Side-chain replacements in an antibody Fv against a bacterial secreted protein

The target is a secreted protein from Gammaproteobacteria, or possibly one domain of it: MHKLFLLKSIAILLVFSPQSYAHFPLMNCYYEEANVTCQAGYSDGSSAIDYVVKMYDYEDNLIAKATTDKASKATFSHPNQDFYLIFDAGHESPVEVDIVEIKKR

The starting Fv, numbered sequentially along each chain, is: VH: EVQLVQSGAEVKKPGASVKVSCKASGYTFRRHIMHWVRQAPGQGLEWIGGIIPRNGRTKYRRKFQGRVTMTADTSTSTVYMELSSLRSEDTAVYYCTRQGSVKSARPFDYWGQGTLVTVSS VL: DVQVTQSPSSLSASVGDRVTITCRSSQSLLFLLGLNYLSWYLHKPGKAPQLLIYGASTRASGVPDRFSGSGSGTDFTLTISSLQPEDFATYYCLQTVQFPYTFGQGTKVEIK

Structure prediction before any mutation:
């Protein structure tokens, strides 16, 4: 009885899926007055500080860069053309945000 | 010269689907979002949705969500709108239209000629 | 969602009349680059809609001087200073600040 309970405890540890270890990049962007602000981060709630977020036009030209601050936010002056934003955290697929996903705040 | 040329009129029965095409020329296709707008008899203009040709991402008016699919083929500069589970209320003229630049405050600056879709028993 | 409401729904007028159509938005349309994301269209049966005014006040290419747009924020006006025979049509405003994009219900301008 007591040893079966310990095996269940060990099995619980082995089944402890690393939901707290799930770690993929996320980004949410919104309009703020004359600016576009992107908050980058990870699925586990961790910060994305000092990362470059890139803004491209619809011809795939790089038109701006901004670096995330201590609040994990990168801010762009509003461009005079339609655009998309890329957060590339490295070894994982980049996060893309398009204007259909950006709301006025 | 910018042109948007749509496929011809369609007659459909309730419950069927329709797919309308819109071929663009005279501008850089991937630079502009394309929209679909309809007008039913006796009604005003109604925005259906839009598509980003570069990557096929879409936004639809809620009432069409689940019944409308928009696609783009950049190799032919063509946008498609498919509307399924047709009802008599879907009888309308369907227009494709191009979104203008941010510097112009995003007007619908060019329009296709319209495609009449008639849904009748 | 942003709602836009036109007034009047219809009007009767004679050639040479001054015509005024209003469009009121439920939210400010003053947006990116300090522009108003409000545009005006002319629509005749059997023809595609035609852009008249963009950015609330700028005439599209080829649009006659008798058409003018004014207003900012939530209240906008389309004015036809001297109505011509070809101006009998239905007029629509459109907001493009955010999805879903929304048209006004239309204003039908009819011959008296």
């Amino acid at each position: 009885m007591h040893k079966l309970f310990l095996l269940k405890s060990i099995a619980i540890l082995l089944v402890f899926s690393p939901q707290s270890y799930a770690h993929f990049p996320l980004m949410n962007c919104y309009y703020e007055e004359a600016n576009v602000t992107c908050q980058a981060g990870y699925s586990d709630g961790s910060s994305a500080i000092d990362y470059v977020v890139k803004m491209y036009d619809y011809e795939d030209n790089l038109i701006a860069k901004a670096t995330t601050d201590k609040a994990s936010k990168a801010t762009f002056s509003h461009p005079n053309q339609d655009f998309y934003l890329i957060f590339d955290a490295g070894h994982e697929s980049p996060v893309e945000v398009d204007i259909v996903e950006i709301k006025k705040r | 010269e910018v042109q948007l040329v749509q496929s011809g009129a369609e007659v459909k029965k309730p419950g069927a689907s329709v797919k309308v095409s819109c071929k663009a020329s005279g501008y850089t296709f991937r630079r502009h979002i394309m929209h679909w707008v309809r007008q039913a008899p006796g009604q005003g203009l109604e925005w259906i949705g839009g598509i980003i040709p570069r990557n096929g991402r879409t936004k639809y008016r809620r009432k069409f969500q689940g019944r409308v699919t928009m696609t783009a083929d950049t190799s032919t500069s063509t946008v498609y709108m498919e509307l399924s589970s047709l009802r008599s209320e879907d009888t309308a003229v369907y227009y494709c239209t191009r979104q203008g630049s941010v510097k112009s405050a995003r007007p619908f600056d060019y329009w296709g000629q319209g495609t009449l879709v008639t849904v009748s028993s | 969602d942003v709602q836009v409401t036109q007034s009047p729904s219809s009007l009767s007028a004679s050639v040479g009349d001054r015509v005024t159509i209003t469009c009121r938005s439920s939210q400010s349309l003053l947006f990116l680059l300090g522009l108003n994301y409000l545009s005006w269209y002319l629509h005749k049966p059997g023809k595609a809609p035609q852009l008249l005014i963009y950015g609330a006040s700028t005439r599209a290419s080829g649009v006659p001087d008798r058409f003018s747009g004014s207003g900012s924020g939530t209240d906008f006006t389309l004015t036809i200073s001297s109505l011509q025979p070809e101006d009998f049509a239905t007029y629509y405003c459109l907001q493009t600040v955010q999805f879903p994009y929304t048209f006004g219900q239309g204003t039908k301008v009819e011959i008296k």

All structures and binding effects described here, however plausible, are computed predictions rather than measurements.

For the first design, light-chain S28->N/F31->P, we expect weaker binding than for the starting Fv. In CDR-L1, F31 rests against target Y31 and K104, while S28 only grazes K104. Proline removes the aromatic ring and constrains the backbone, which may be costly, but the variant has no reliable pose and neither replacement is tested alone. The starting Fv remains the current lead.

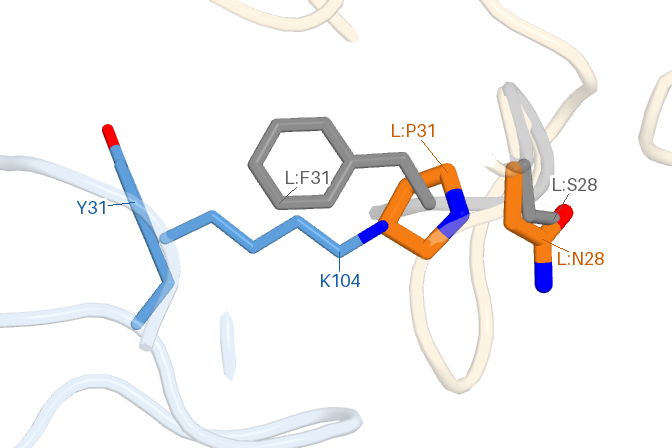
Light-chain S28->N/F31->P is laid onto the earlier pose near target Y31 and K104, with old side chains gray, new ones orange and target residues blue. Throughout, dashed lines are the polar contacts of just the one model drawn; some don't hold up in repeat predictions, and the text doesn't count them.

The predicted effect of light-chain V97->I is to reduce binding relative to the current lead. This CDR-L3 valine makes only glancing contact with target K104. There may be little room for an extra carbon, but without a dependable model of the new complex the cause is unclear.

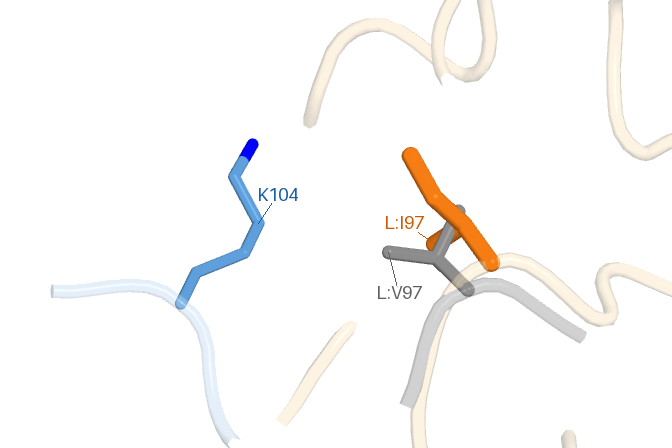
Light-chain V97->I is shown beside target K104.

Light-chain F99->D is, by prediction, a large loss for binding. The CDR-L3 phenylalanine lies against target V100, in a short helix. The variant cannot be placed with confidence, but a carboxylate is probably a poor partner for this nonpolar surface, since burying a charge means stripping away its water.

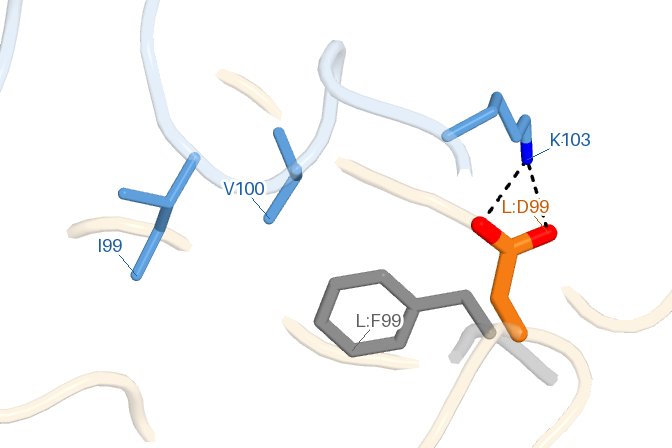
Light-chain F99->D is shown with target I99, V100 and K103.

The light-chain F99->V design is modelled to bind less tightly than the current lead. Its pose is also uncertain. Valine does less harm than aspartate, which suggests that nonpolar character helps beside target V100 but that the ring's size or shape matters too. F99 stays.

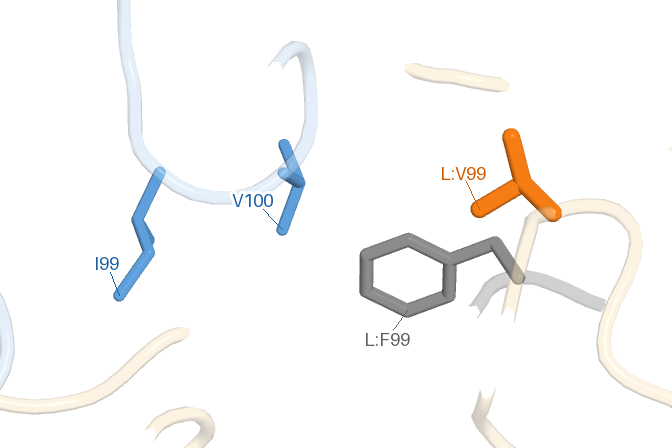
Light-chain F99->V is shown with target I99 and V100.

Adding heavy-chain V102->I/light-chain Q98->E should make binding tighter. In CDR-H3, V102 lies along the target loop at H78, N80, Q81 and D82. The pose then shifts: I102 meets target I99 and V100, and its backbone hydrogen-bonds to D82. Heavy-chain S101 and K103 gain hydrogen bonds to target D82 and the P79 backbone, respectively.

In CDR-L3, Q98 skims target K104, whereas E98 has no lasting contact. Isoleucine's reach toward the nonpolar helix residues is an appealing explanation, but the two replacements cannot be credited separately. Both are carried into the current lead.

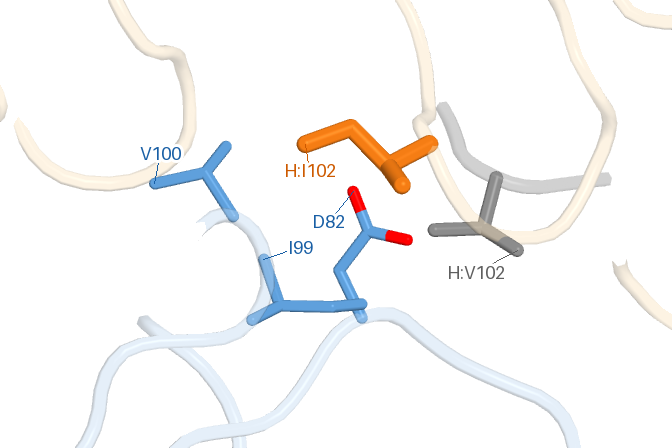
Heavy-chain V102->I is shown with target D82, I99 and V100, the old binder laid onto the new pose.

Introducing heavy-chain R57->Y/light-chain F99->M decreases the predicted affinity. R57, in CDR-H2, forms a salt bridge with target E101 and a hydrogen bond to the E96 backbone; tyrosine merely leans on E101. Light-chain M99 still touches target V100. Losing a positive charge beside acidic residues is a plausible cause, though losing the phenylalanine ring may also contribute. Neither replacement is kept.

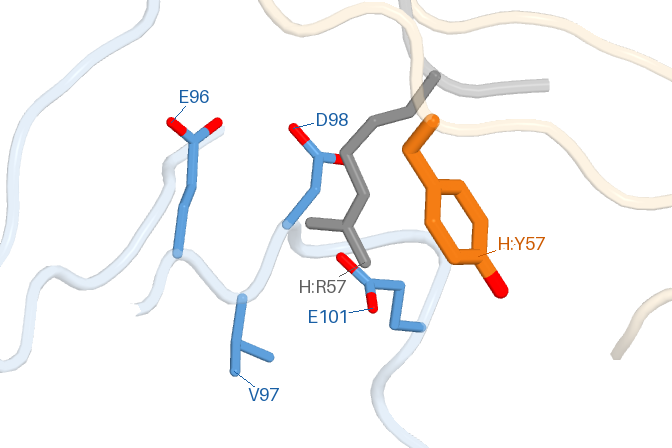
Heavy-chain R57->Y is shown with target E96, V97, D98 and E101.

For heavy-chain S101->N/light-chain F31->D, we expect much weaker binding than the current lead's. In the lead, S101 of CDR-H3 hydrogen-bonds to target D82, and F31 lies against target Y31 and K104. No trustworthy pose emerges for the variant. Both designs lacking F31 fare poorly, hinting that its ring matters, but each carries a second replacement.

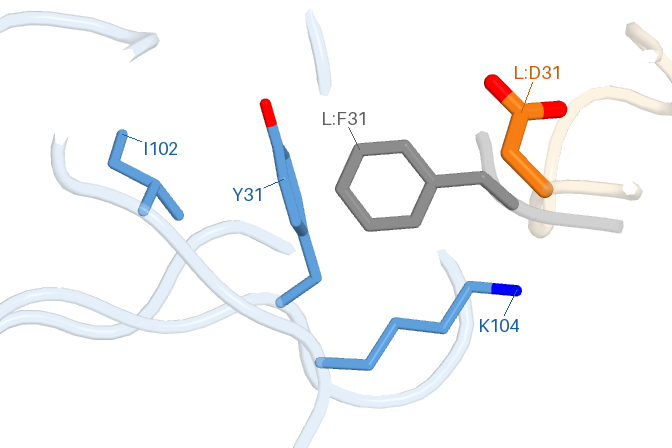
Light-chain F31->D is shown with target Y31, I102 and K104.

The computed effect of light-chain L32->V is to improve binding. Leucine and valine at this CDR-L1 position both contact target Y31. Elsewhere, light-chain F31 gains contact with target K103, and heavy-chain R57 with target E96. The shorter side chain may let its neighbors settle closer, although its own contact does not explain the gain. V32 joins the current lead.

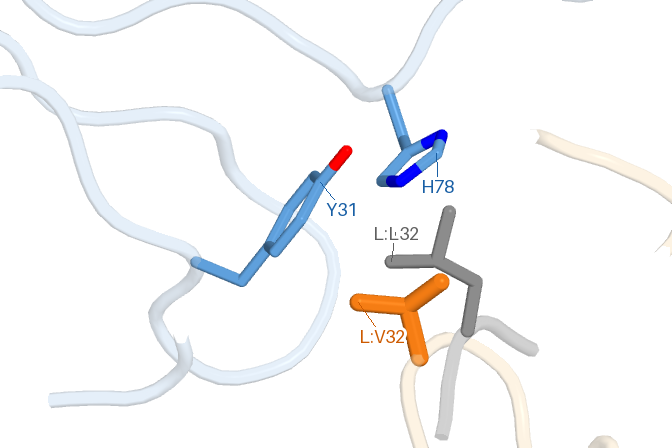
Light-chain L32->V is shown with target Y31 and H78.

Heavy-chain I52->G amounts to a large predicted loss for binding. This CDR-H2 isoleucine sits against target D98, and glycine, with no side chain, keeps no stable contact. The pose shifts, breaking the salt bridge from heavy-chain R57 to target D98 and the hydrogen bonds from heavy-chain S101 and I102 to target D82. Heavy-chain K59 also approaches the like-charged target K103. I52 appears to brace the wider interface, and it is retained.

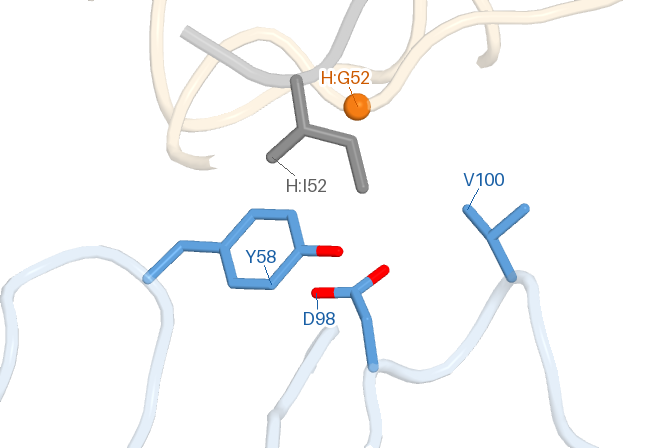
Heavy-chain I52->G is shown with target Y58, D98 and V100.

The heavy-chain K103->S design is predicted to bind less tightly than the current lead. The CDR-H3 lysine stretches along target H78 through Q81, hydrogen-bonding to the P79 backbone and, through its own backbone, to D82. Serine only brushes N80. The Fv shifts, and although heavy-chain I52 and N55 gain contacts, S101 and I102 lose their bonds to target D82. Serine is probably too short to hold this loop, and K103 stays.

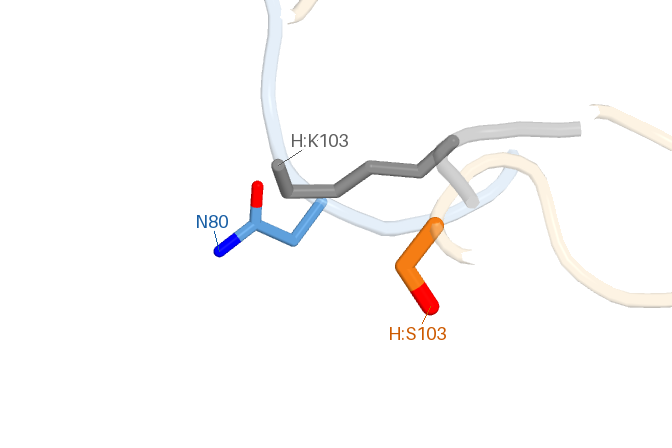
Heavy-chain K103->S is shown with target N80, the old binder laid onto the new pose.

Adding light-chain Y101->L should make binding much weaker. The CDR-L3 tyrosine scarcely reaches target V100, and leucine has no persistent contact, so direct interactions explain little. The pose moves, however: heavy-chain R30 and I52 gain contacts with target Y58, while heavy-chain I102 lets go of target D82 and I99. The tyrosine, which is kept, may support the neighboring binding loops.

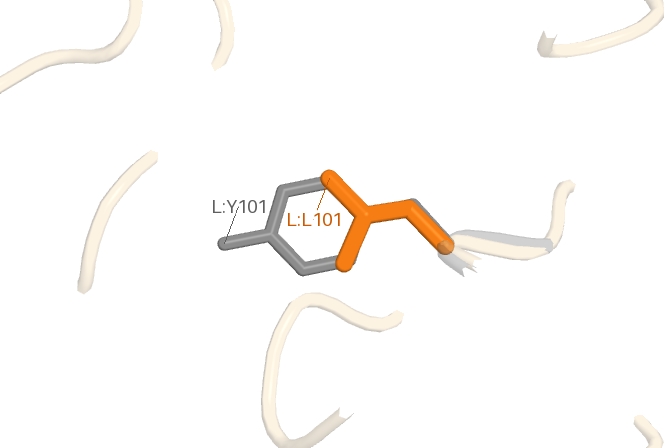
Light-chain Y101->L is shown with the old binder laid onto the new pose and no target residue near enough to draw.

Introducing heavy-chain I102->K/K103->N lowers the expected affinity. In the current lead, I102 covers target I99 and V100, K103 follows the target loop, and both backbones bond to D82. In the shifted pose, K102 only grazes target N80 and Q81, and N103 only N80. CDR-H3 seems to lose its grip on both helix and loop, though the cost cannot be divided between the replacements. The pair is dropped.

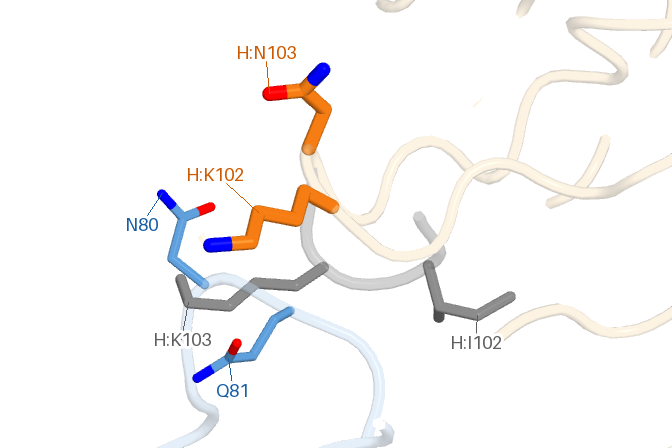
Heavy-chain I102->K/K103->N is shown with target N80 and Q81, the old binder laid onto the new pose.

For heavy-chain R106->F, we expect stronger binding than the current lead's. This CDR-H3 arginine pairs with target D82 in the starting Fv but has no consistent partner in the lead. Phenylalanine settles onto target I99 and V100. Heavy-chain I52 gains contact with target V100 and E101, while heavy-chain I102 leaves V100 and S101 loses its bond to target D82. Exchanging an idle charge for a ring that covers nonpolar surface probably outweighs those losses. F106 enters the current lead.

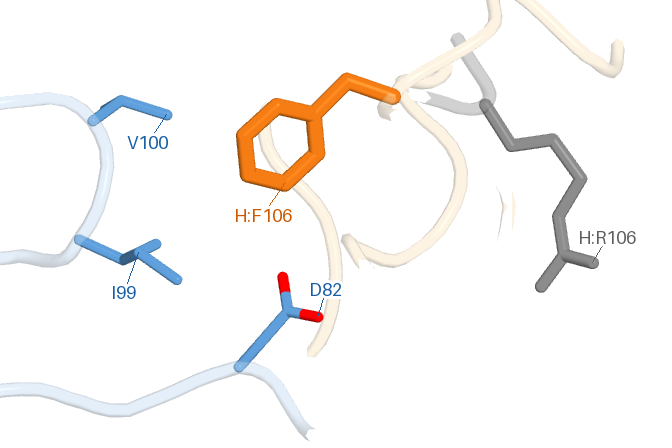
Heavy-chain R106->F is shown with target D82, I99 and V100.

The predicted effect of heavy-chain I102->K on its own is to reduce binding. Isoleucine fits against target Q81, D82 and I99. Lysine keeps the I99 contact and the backbone bond to D82, and adds hydrogen bonds to target H78 and the P79 and Q81 backbones. These may not repay the cost of partly burying a charge, so extra hydrogen bonds need not mean a better design. I102 stays.

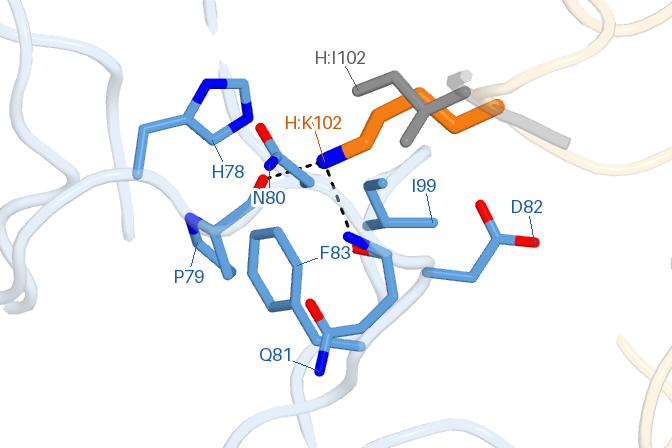
Heavy-chain I102->K is shown with target H78 through F83 and I99.

Heavy-chain F106->N is, as computed, a large loss for binding. The ring's contacts with target I99 and V100 vanish, and asparagine makes only slight contact with D82. Heavy-chain I102 also slips from target I99 and picks up H78. With both arginine and asparagine trailing phenylalanine, this position appears to favor a large nonpolar group.

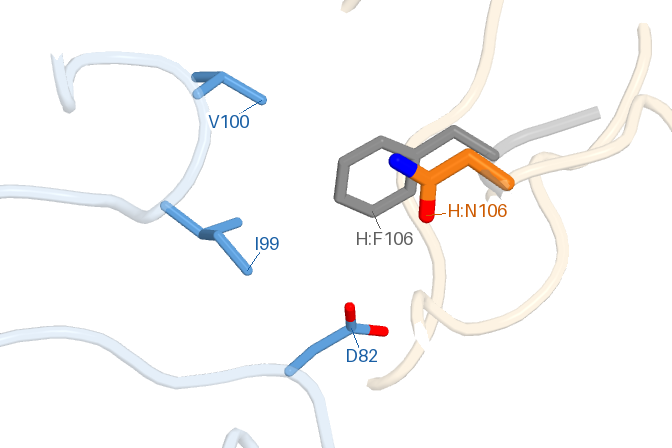
Heavy-chain F106->N is shown with target D82, I99 and V100.

The best design overall combines heavy-chain V102->I/R106->F with light-chain L32->V/Q98->E. It is predicted to bind far better than the starting Fv, with moderate confidence in the modelled interface.

Its sequence is: VH: EVQLVQSGAEVKKPGASVKVSCKASGYTFRRHIMHWVRQAPGQGLEWIGGIIPRNGRTKYRRKFQGRVTMTADTSTSTVYMELSSLRSEDTAVYYCTRQGSIKSAFPFDYWGQGTLVTVSS VL: DVQVTQSPSSLSASVGDRVTITCRSSQSLLFVLGLNYLSWYLHKPGKAPQLLIYGASTRASGVPDRFSGSGSGTDFTLTISSLQPEDFATYYCLQTVEFPYTFGQGTKVEIK

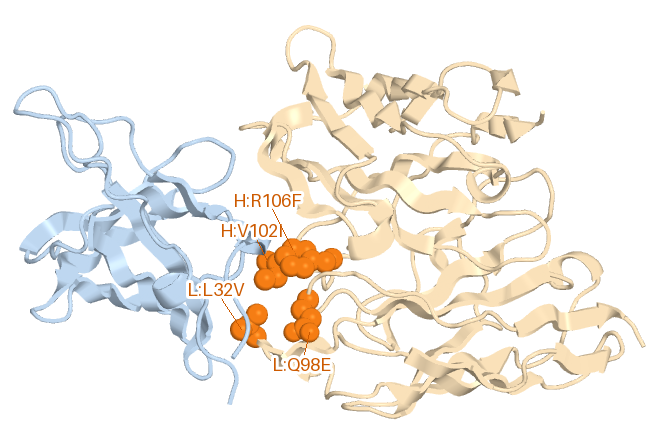
The whole final complex has the target in pale blue, the binder in pale orange and the side chains that differ from the start as orange spheres.

The predictions favor a binder that surrounds target I99 and V100 with substantial nonpolar side chains: heavy-chain I33, I52, I102 and F106, and light-chain F99. Beside this patch, the acidic surface suits positive partners, with heavy-chain R30 facing target D60, R31 facing E59, R54 facing E96 and D98, and R57 facing E101. Of these arginines, only R57 is tested, and never alone.

They also favor a long side chain such as lysine at heavy-chain 103, by the target loop around N80, and tyrosine at light-chain 101 despite its scant contact. Near target Y31, the preference is for compact valine at light-chain 32 and probably an aromatic ring at light-chain 31. The replacements to avoid are those that put charged or polar groups against the nonpolar patch, or that shrink heavy-chain I52 or K103, or light-chain F99 or Y101.